Researcher: The target is a universal stress protein from Natronorubrum.

Target sequence: MYHILVPVDEHVDRAQMELDYLKSLPADRDATQITVAHAYENEPRDDRPVERPEAVRVAIRELEADGFAVQHREISGPPSDGIISLADDLEADAIVMAGRKRAPTAKVVFGSVTQSVILNSTCPVTVVGISE

Starting binder: MKKYKKLIQKILELMDELLEINPDFVVIFTFYNGGNRYVEFVIDFKSKEGKKIRKRFITFAAYSKNEDEVVSALLLIIKYLEKLLEEVK

Here is the predicted structure of the unmutated complex.
């Protein structure tokens, strides 16, 4: 079983780029596990139910519809450290991340979390730039 | 890790510039600094005629236990991207 960790935050455009890349893979869906890892930019409130962002719900739904086995994990603490730690705990074979589209220029931007994950991960990190 | 930092930052900046100039590109960068180091860079193209299927790609790939060879591969990717940016402007 090939395991891909896909970090997703609240930005739907980033999630869509990751989805576009993953759907384009010639991978055998039966042999591929995807973990959608949600990293909050702010700590959730302790006294209320945590609702999944639209980006996370869309990612899970579309990957399952494409035939992937999908699971969901929450990341607490600093996002880059959390992503790296989770990938190690899951023994992920790869991390897939994307840039964020910045309207109105349609410019793709790779943030500091992405840079930190690339530099510090002990499994392969793939960074994708795909225009819509 | 610090020895790769500037090179990886430069590659990401060049990817940003390339996508800004030509949205028909699909750019993919893979980096692994484990037991066997791995670097891969792929450029693919969307057709100007609206085709959704990739027509062509350019690939760099290197596996090495030698840190200097990984640095050299990153430098080659940078040089290629800089040359491509000059051609597409």

Modeller: All structures and binding outcomes here are computed predictions, not experimental measurements.

Researcher: The first swap is N33→M, on the binder's first strand, where the asparagine has no lasting contact with the target. What happens?

Modeller: Predicted affinity increases, and this variant becomes the working design. M33 makes no lasting contact either. Elsewhere, binder M15 and L19 now meet target V127 and I130, and binder D16 hydrogen-bonds to the backbone of target V108. The effect may be indirect; the contacts don't explain how it arises.

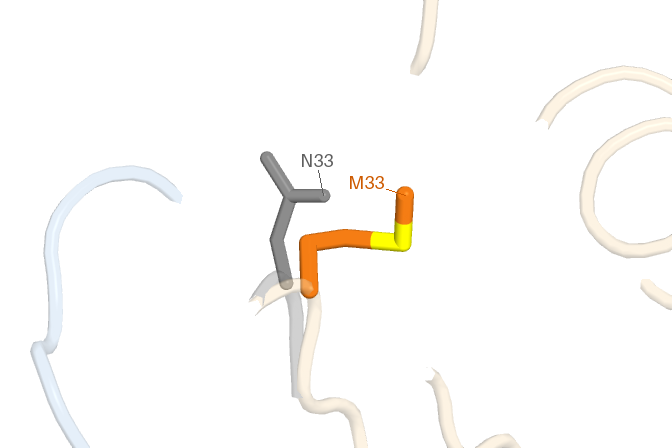
The N33→M swap, with the old side chain gray and the new one orange; target residues, blue in close-ups, are too distant to appear. Dashes in these pictures mark polar contacts in a single prediction; the text goes by what most predictions agree on, which may be fewer bonds.

Researcher: Binder K2, in a loop, only grazes target N120. What about K2→D?

Modeller: The modelled interaction gets weaker, so K2 stays. The aspartate has no steady partner on the target. Reversing the charge may matter, but losing so faint a contact explains little.

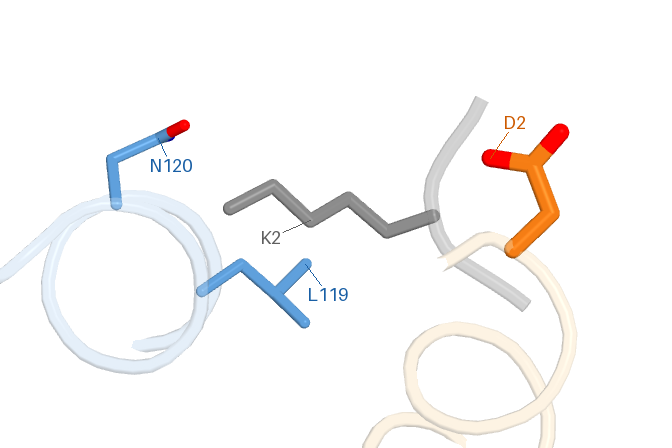
The K2→D swap beside target L119 and N120.

Researcher: Next is Q9→L/V27→I/Y32→F. Q9, on the binder's first helix, hydrogen-bonds to target Q115. On its strand, V27 pairs backbone to backbone with target G129, and Y32 rests against target C123 and P124.

Modeller: The modelled interaction gets stronger, and all three swaps enter the working design. L9 lies against target Q115 and L119, I27 keeps the backbone bond, and F32 touches target T122, C123 and P124. Better nonpolar packing is a plausible reason, though no single swap can take the credit.

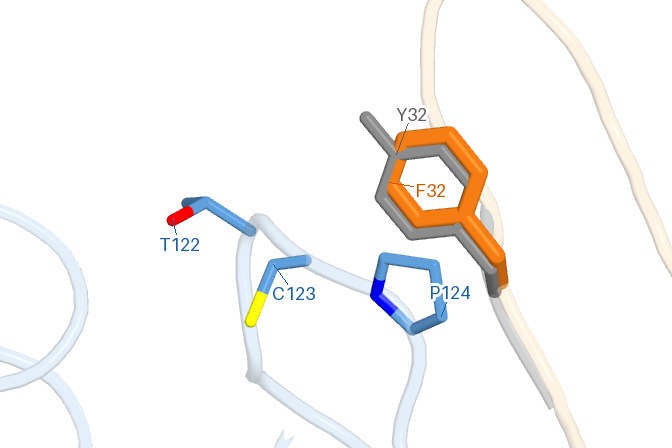
The Y32→F swap with target T122, C123 and P124.

Researcher: How does D16→E/I28→S/F29→L fare? On the helix, D16 bonds to the backbone of target F110. On the strand, I28 touches target Y21 and V128, while F29 touches target I118 and pairs with V127.

Modeller: Predicted affinity decreases sharply, and the variant is dropped. E16 and L29 preserve those hydrogen bonds, but S28 only skims the target and L29 loses target I118. This suggests that strand pairing needs side-chain packing to support it.

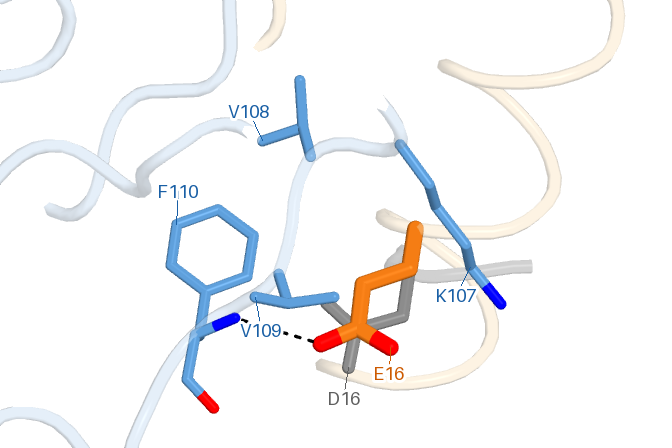
The D16→E swap with target K107, V108, V109 and F110.

Researcher: D24, at the start of the binder's strand, brushes target S131 and E132. What does D24→G do?

Modeller: It strengthens the modelled interaction and is carried forward. The backbones of binder G24 and F25 now hydrogen-bond to target S131. Glycine's flexibility may let the strand pairing extend, and removing a negative charge near target E132 could also help.

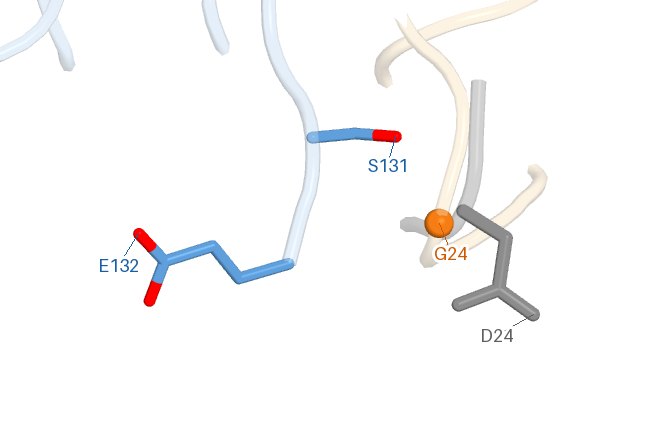
The D24→G swap with target S131 and E132.

Researcher: Consider K5→Y/L19→T/F32→D. On the helix, K5 touches target L119 and bonds to N120, and L19 nestles among target V108, F110 and G129 through S131. F32 covers target T122 through P124.

Modeller: Predicted affinity falls steeply, so the working design stands. The binder cannot be placed reliably, leaving no new contacts to interpret. Making two hydrophobic contact residues polar is a possible cause.

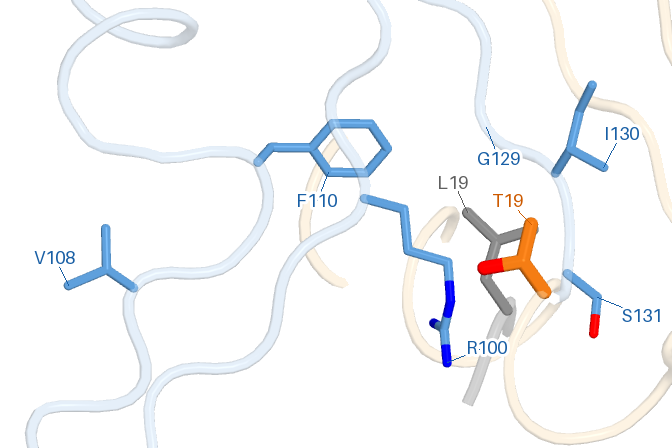
The L19→T swap with nearby target residues, including V108, F110 and I130.

Researcher: And F31→N alone? This strand phenylalanine leans on target I118 and pairs with the backbone of target V125.

Modeller: The modelled interaction gets much weaker, and F31 is retained. N31 only brushes target T122, the binder shifts, and its helix loses contacts with target F110, Q115 and I118. The ring probably acts as an anchor that a small polar amide cannot replace.

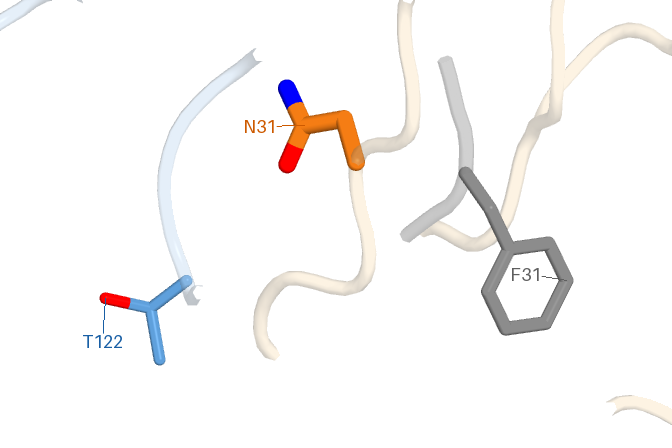
The F31→N swap near target T122, with the old binder superimposed on the new pose.

Researcher: What about F25→M/I27→T/F32→E, all on the strand? F25 and I27 pair with the backbones of target S131 and G129, and F32 sits against target T122 through P124.

Modeller: There is a large decrease in predicted affinity, and none is kept. M25 reaches target V128, but both backbone pairings disappear, T27 and E32 hardly touch the target, and binder I28 loses target V128. The strand seems to loosen at both ends.

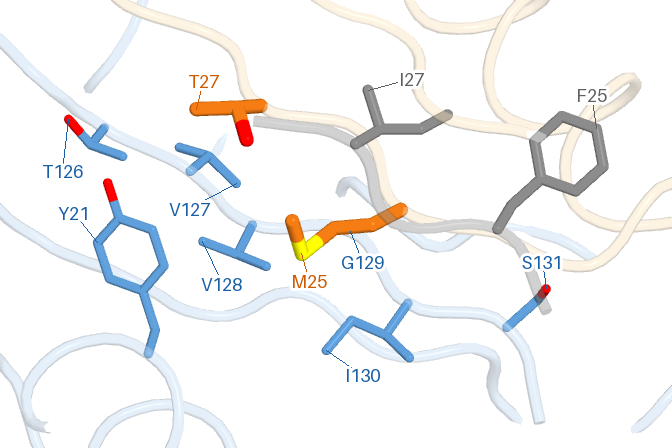
The F25→M/I27→T swaps with target Y21 and T126 through S131.

Researcher: Suppose that same F32, against target T122 through P124, changes alone, as F32→W.

Modeller: Predicted affinity is essentially unchanged, so F32 stays. W32 still contacts target C123 and P124 and adds a hydrogen bond to the backbone of target T122, while binder K5 loses its bond to target N120. The site appears to accept a larger aromatic ring without net benefit.

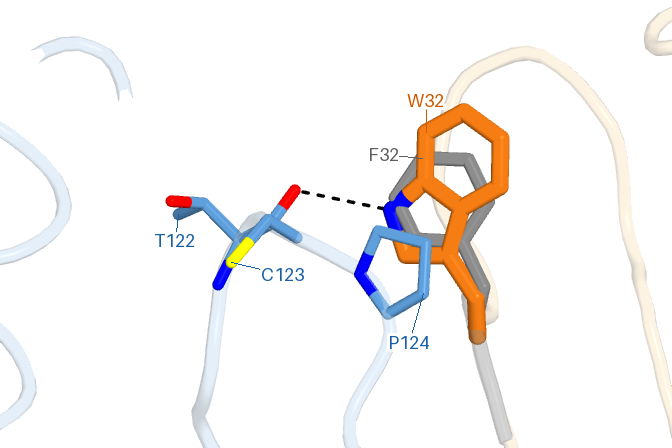
The F32→W swap with target T122, C123 and P124.

Researcher: Now L19→I/F25→K/F29→I. L19 contacts target V108, F110 and G129 through S131; F25 bonds to target S131; F29 meets target I118 and V127.

Modeller: This variant is set aside, with a far weaker modelled interaction. I19 touches target V109 instead, while K25 and I29 lose their backbone bonds and keep only glancing contacts. Isoleucine branches close to the backbone and may fit poorly despite being hydrophobic, but its effects can't be separated from the lysine's.

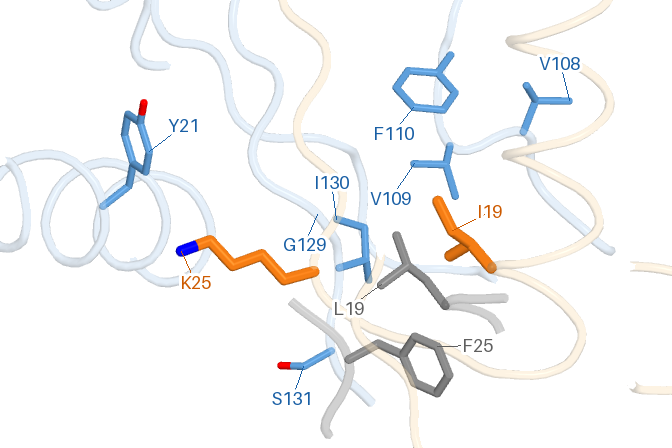
The L19→I/F25→K swaps with target Y21, V108 through F110 and G129 through S131.

Researcher: What comes of K5→W/L19→I/I27→N? K5 contacts target L119 and N120, L19 bridges the target's F110 and I130 segments, and I27 pairs with target G129.

Modeller: Predicted affinity decreases greatly, and the working design is unchanged. No dependable binding arrangement emerges, so contacts offer no explanation. Each variant replacing L19 has fared badly, which hints that leucine matters there, although other swaps always accompany the change.

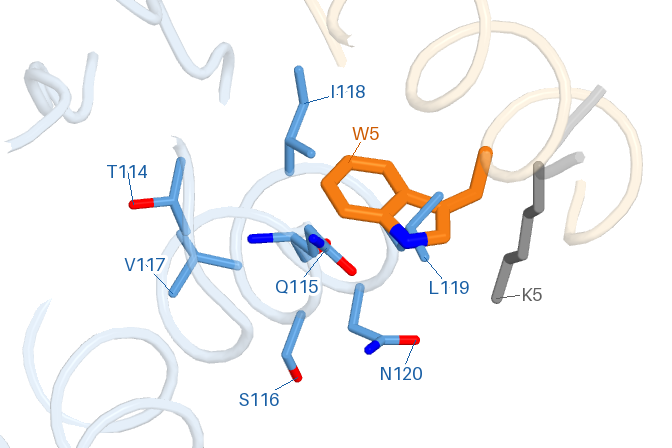
The K5→W swap with target T114 through N120, the variant overlaid on the earlier design's pose.

Researcher: And I27→T/F29→I/F31→Y? The old residues pair with target G129, V127 and V125 respectively, and both rings touch target I118.

Modeller: The modelled interaction weakens greatly, so these swaps are discarded. The binder's position is again uncertain. Threonine, isoleucine and tyrosine all suit strands in general, so the trouble may lie in side-chain shape or in burying new hydroxyl groups.

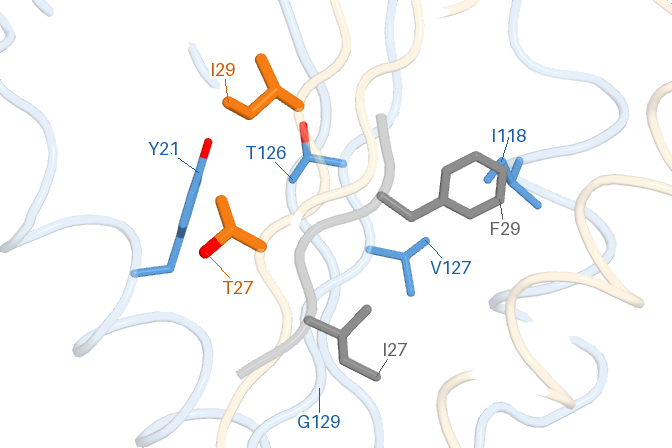
The I27→T/F29→I swaps with target Y21, I118, T126, V127 and G129, the variant overlaid on the earlier design's pose.

Researcher: E20, on the binder's helix, forms a salt bridge with target K107. What does E20→N do?

Modeller: Predicted affinity holds about level, and E20 remains. N20 still lies against target K107 without the salt bridge, and binder D16 gains contact with target F110. The charge pair apparently contributes little, as is common where water competes for charged groups.

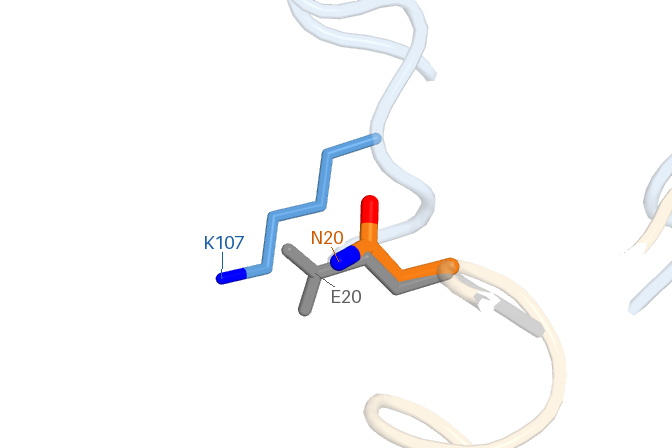
The E20→N swap with target K107.

Researcher: On the same helix, M15 rests against target F110. How about M15→Q?

Modeller: The modelled interaction becomes much weaker, so methionine stays. Q15 still touches target F110, but binder I8 and L9 lose target L119, and K5 loses its bond to target N120. A polar amide probably suits the aromatic neighbour poorly and unsettles the helix. A contact can persist without being favorable.

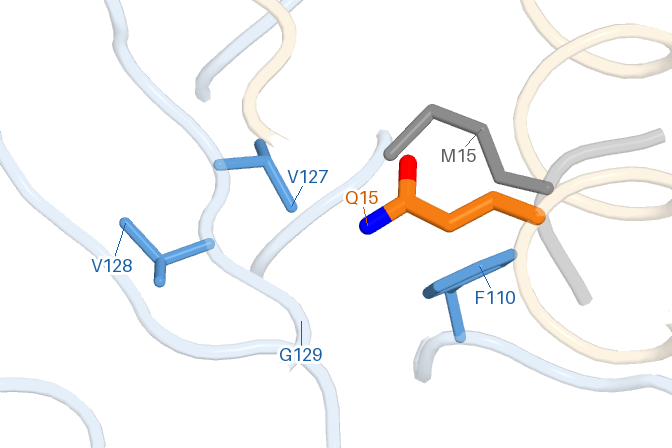
The M15→Q swap with target F110, V127, V128 and G129.

Researcher: What about I28→S by itself, where the isoleucine touches target Y21 and V128?

Modeller: Predicted affinity decreases, and I28 is kept. Serine holds on to target Y21 but loses V128, presumably because it offers too little nonpolar surface. The loss is smaller than with D16→E/I28→S/F29→L, suggesting that the other swaps added harm there, though the working design has since changed.

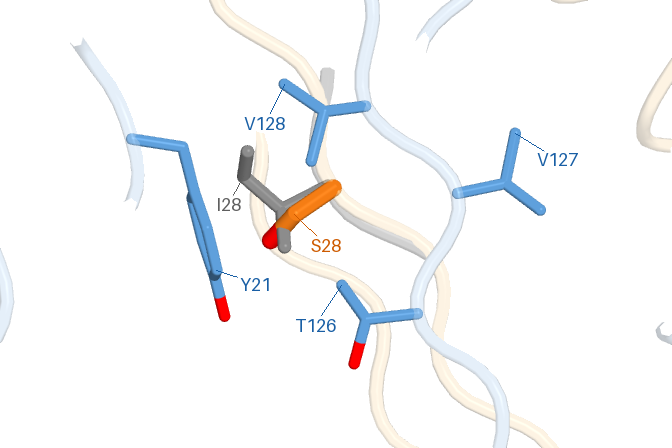
The I28→S swap with target Y21, T126, V127 and V128.

Researcher: Take L9→T/F25→Q/V26→A. L9 touches target Q115 and L119, F25 bonds to target S131, and its strand neighbour V26 meets target I130.

Modeller: A much weaker modelled interaction rules this variant out. T9 hydrogen-bonds to target Q115 but gives up L119, Q25 keeps the backbone bonds, and A26 scarcely reaches target I130. Binder D16 and L19 also lose interactions with target F110. Reduced hydrophobic packing is the likely cause, with each swap's share unknown.

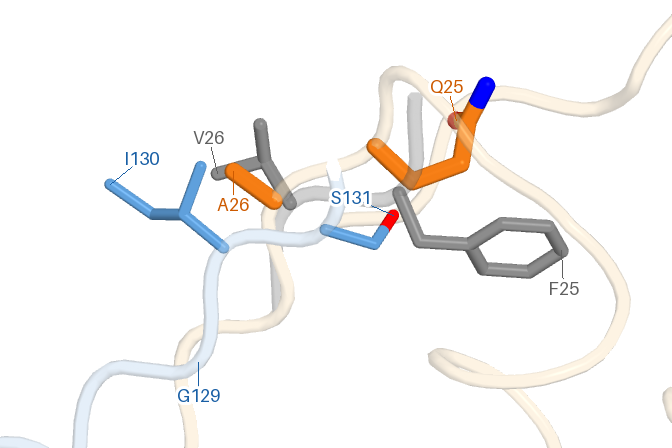
The F25→Q/V26→A swaps with target G129, I130 and S131.

Researcher: And E20→D, which shortens the side chain that forms the salt bridge to target K107?

Modeller: It makes no appreciable difference to predicted affinity, and the working design keeps E20. D20 touches target K107 without a salt bridge, as asparagine does, again suggesting that the bridge is dispensable.

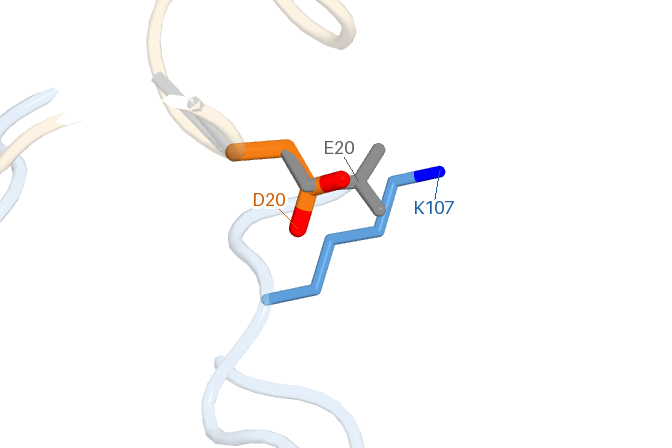
The E20→D swap with target K107.

Researcher: Which design is best overall?

Modeller: The one carrying Q9→L/D24→G/V27→I/Y32→F/N33→M. Its predicted affinity is far higher than the starting binder's, and its interface is modelled with confidence.

Final binder: MKKYKKLILKILELMDELLEINPGFVIIFTFFMGGNRYVEFVIDFKSKEGKKIRKRFITFAAYSKNEDEVVSALLLIIKYLEKLLEEVK

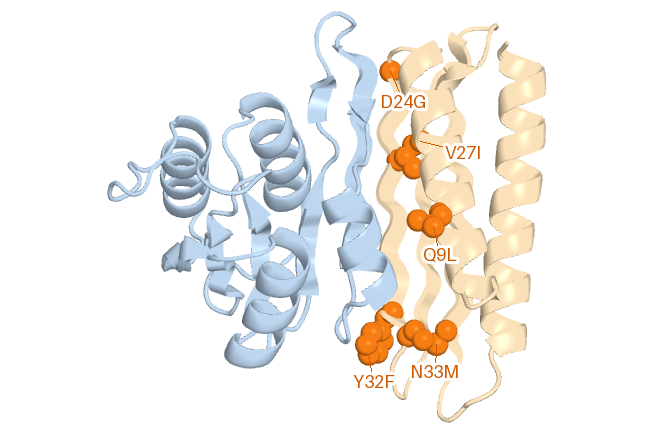
The final complex, with the target pale blue, the binder pale orange and side chains that differ from the start as orange spheres.

Researcher: So what does this target want from a binder?

Modeller: The predictions favor a strand that pairs with target V125, V127, G129 and S131, with glycine at binder position 24 and hydrophobic side chains along it. Single swaps support F31 against target I118 and I28 against target Y21 and V128. Position 32 takes phenylalanine or tryptophan beside target P124. The case for binder F25, V26, I27 and F29 rests only on combined swaps, and M33 is favored without a clear structural reason.

Alongside the strand, they favor a helix with a nonpolar face: M15 against target F110 and, less certainly, L9 against target L119 and L19 between target F110 and I130. Binder position 20 tolerates glutamate, aspartate or asparagine. The predictions argue against aspartate at binder position 2 and, above all, against small or polar replacements at the hydrophobic contacts, even when the backbone hydrogen bonds survive.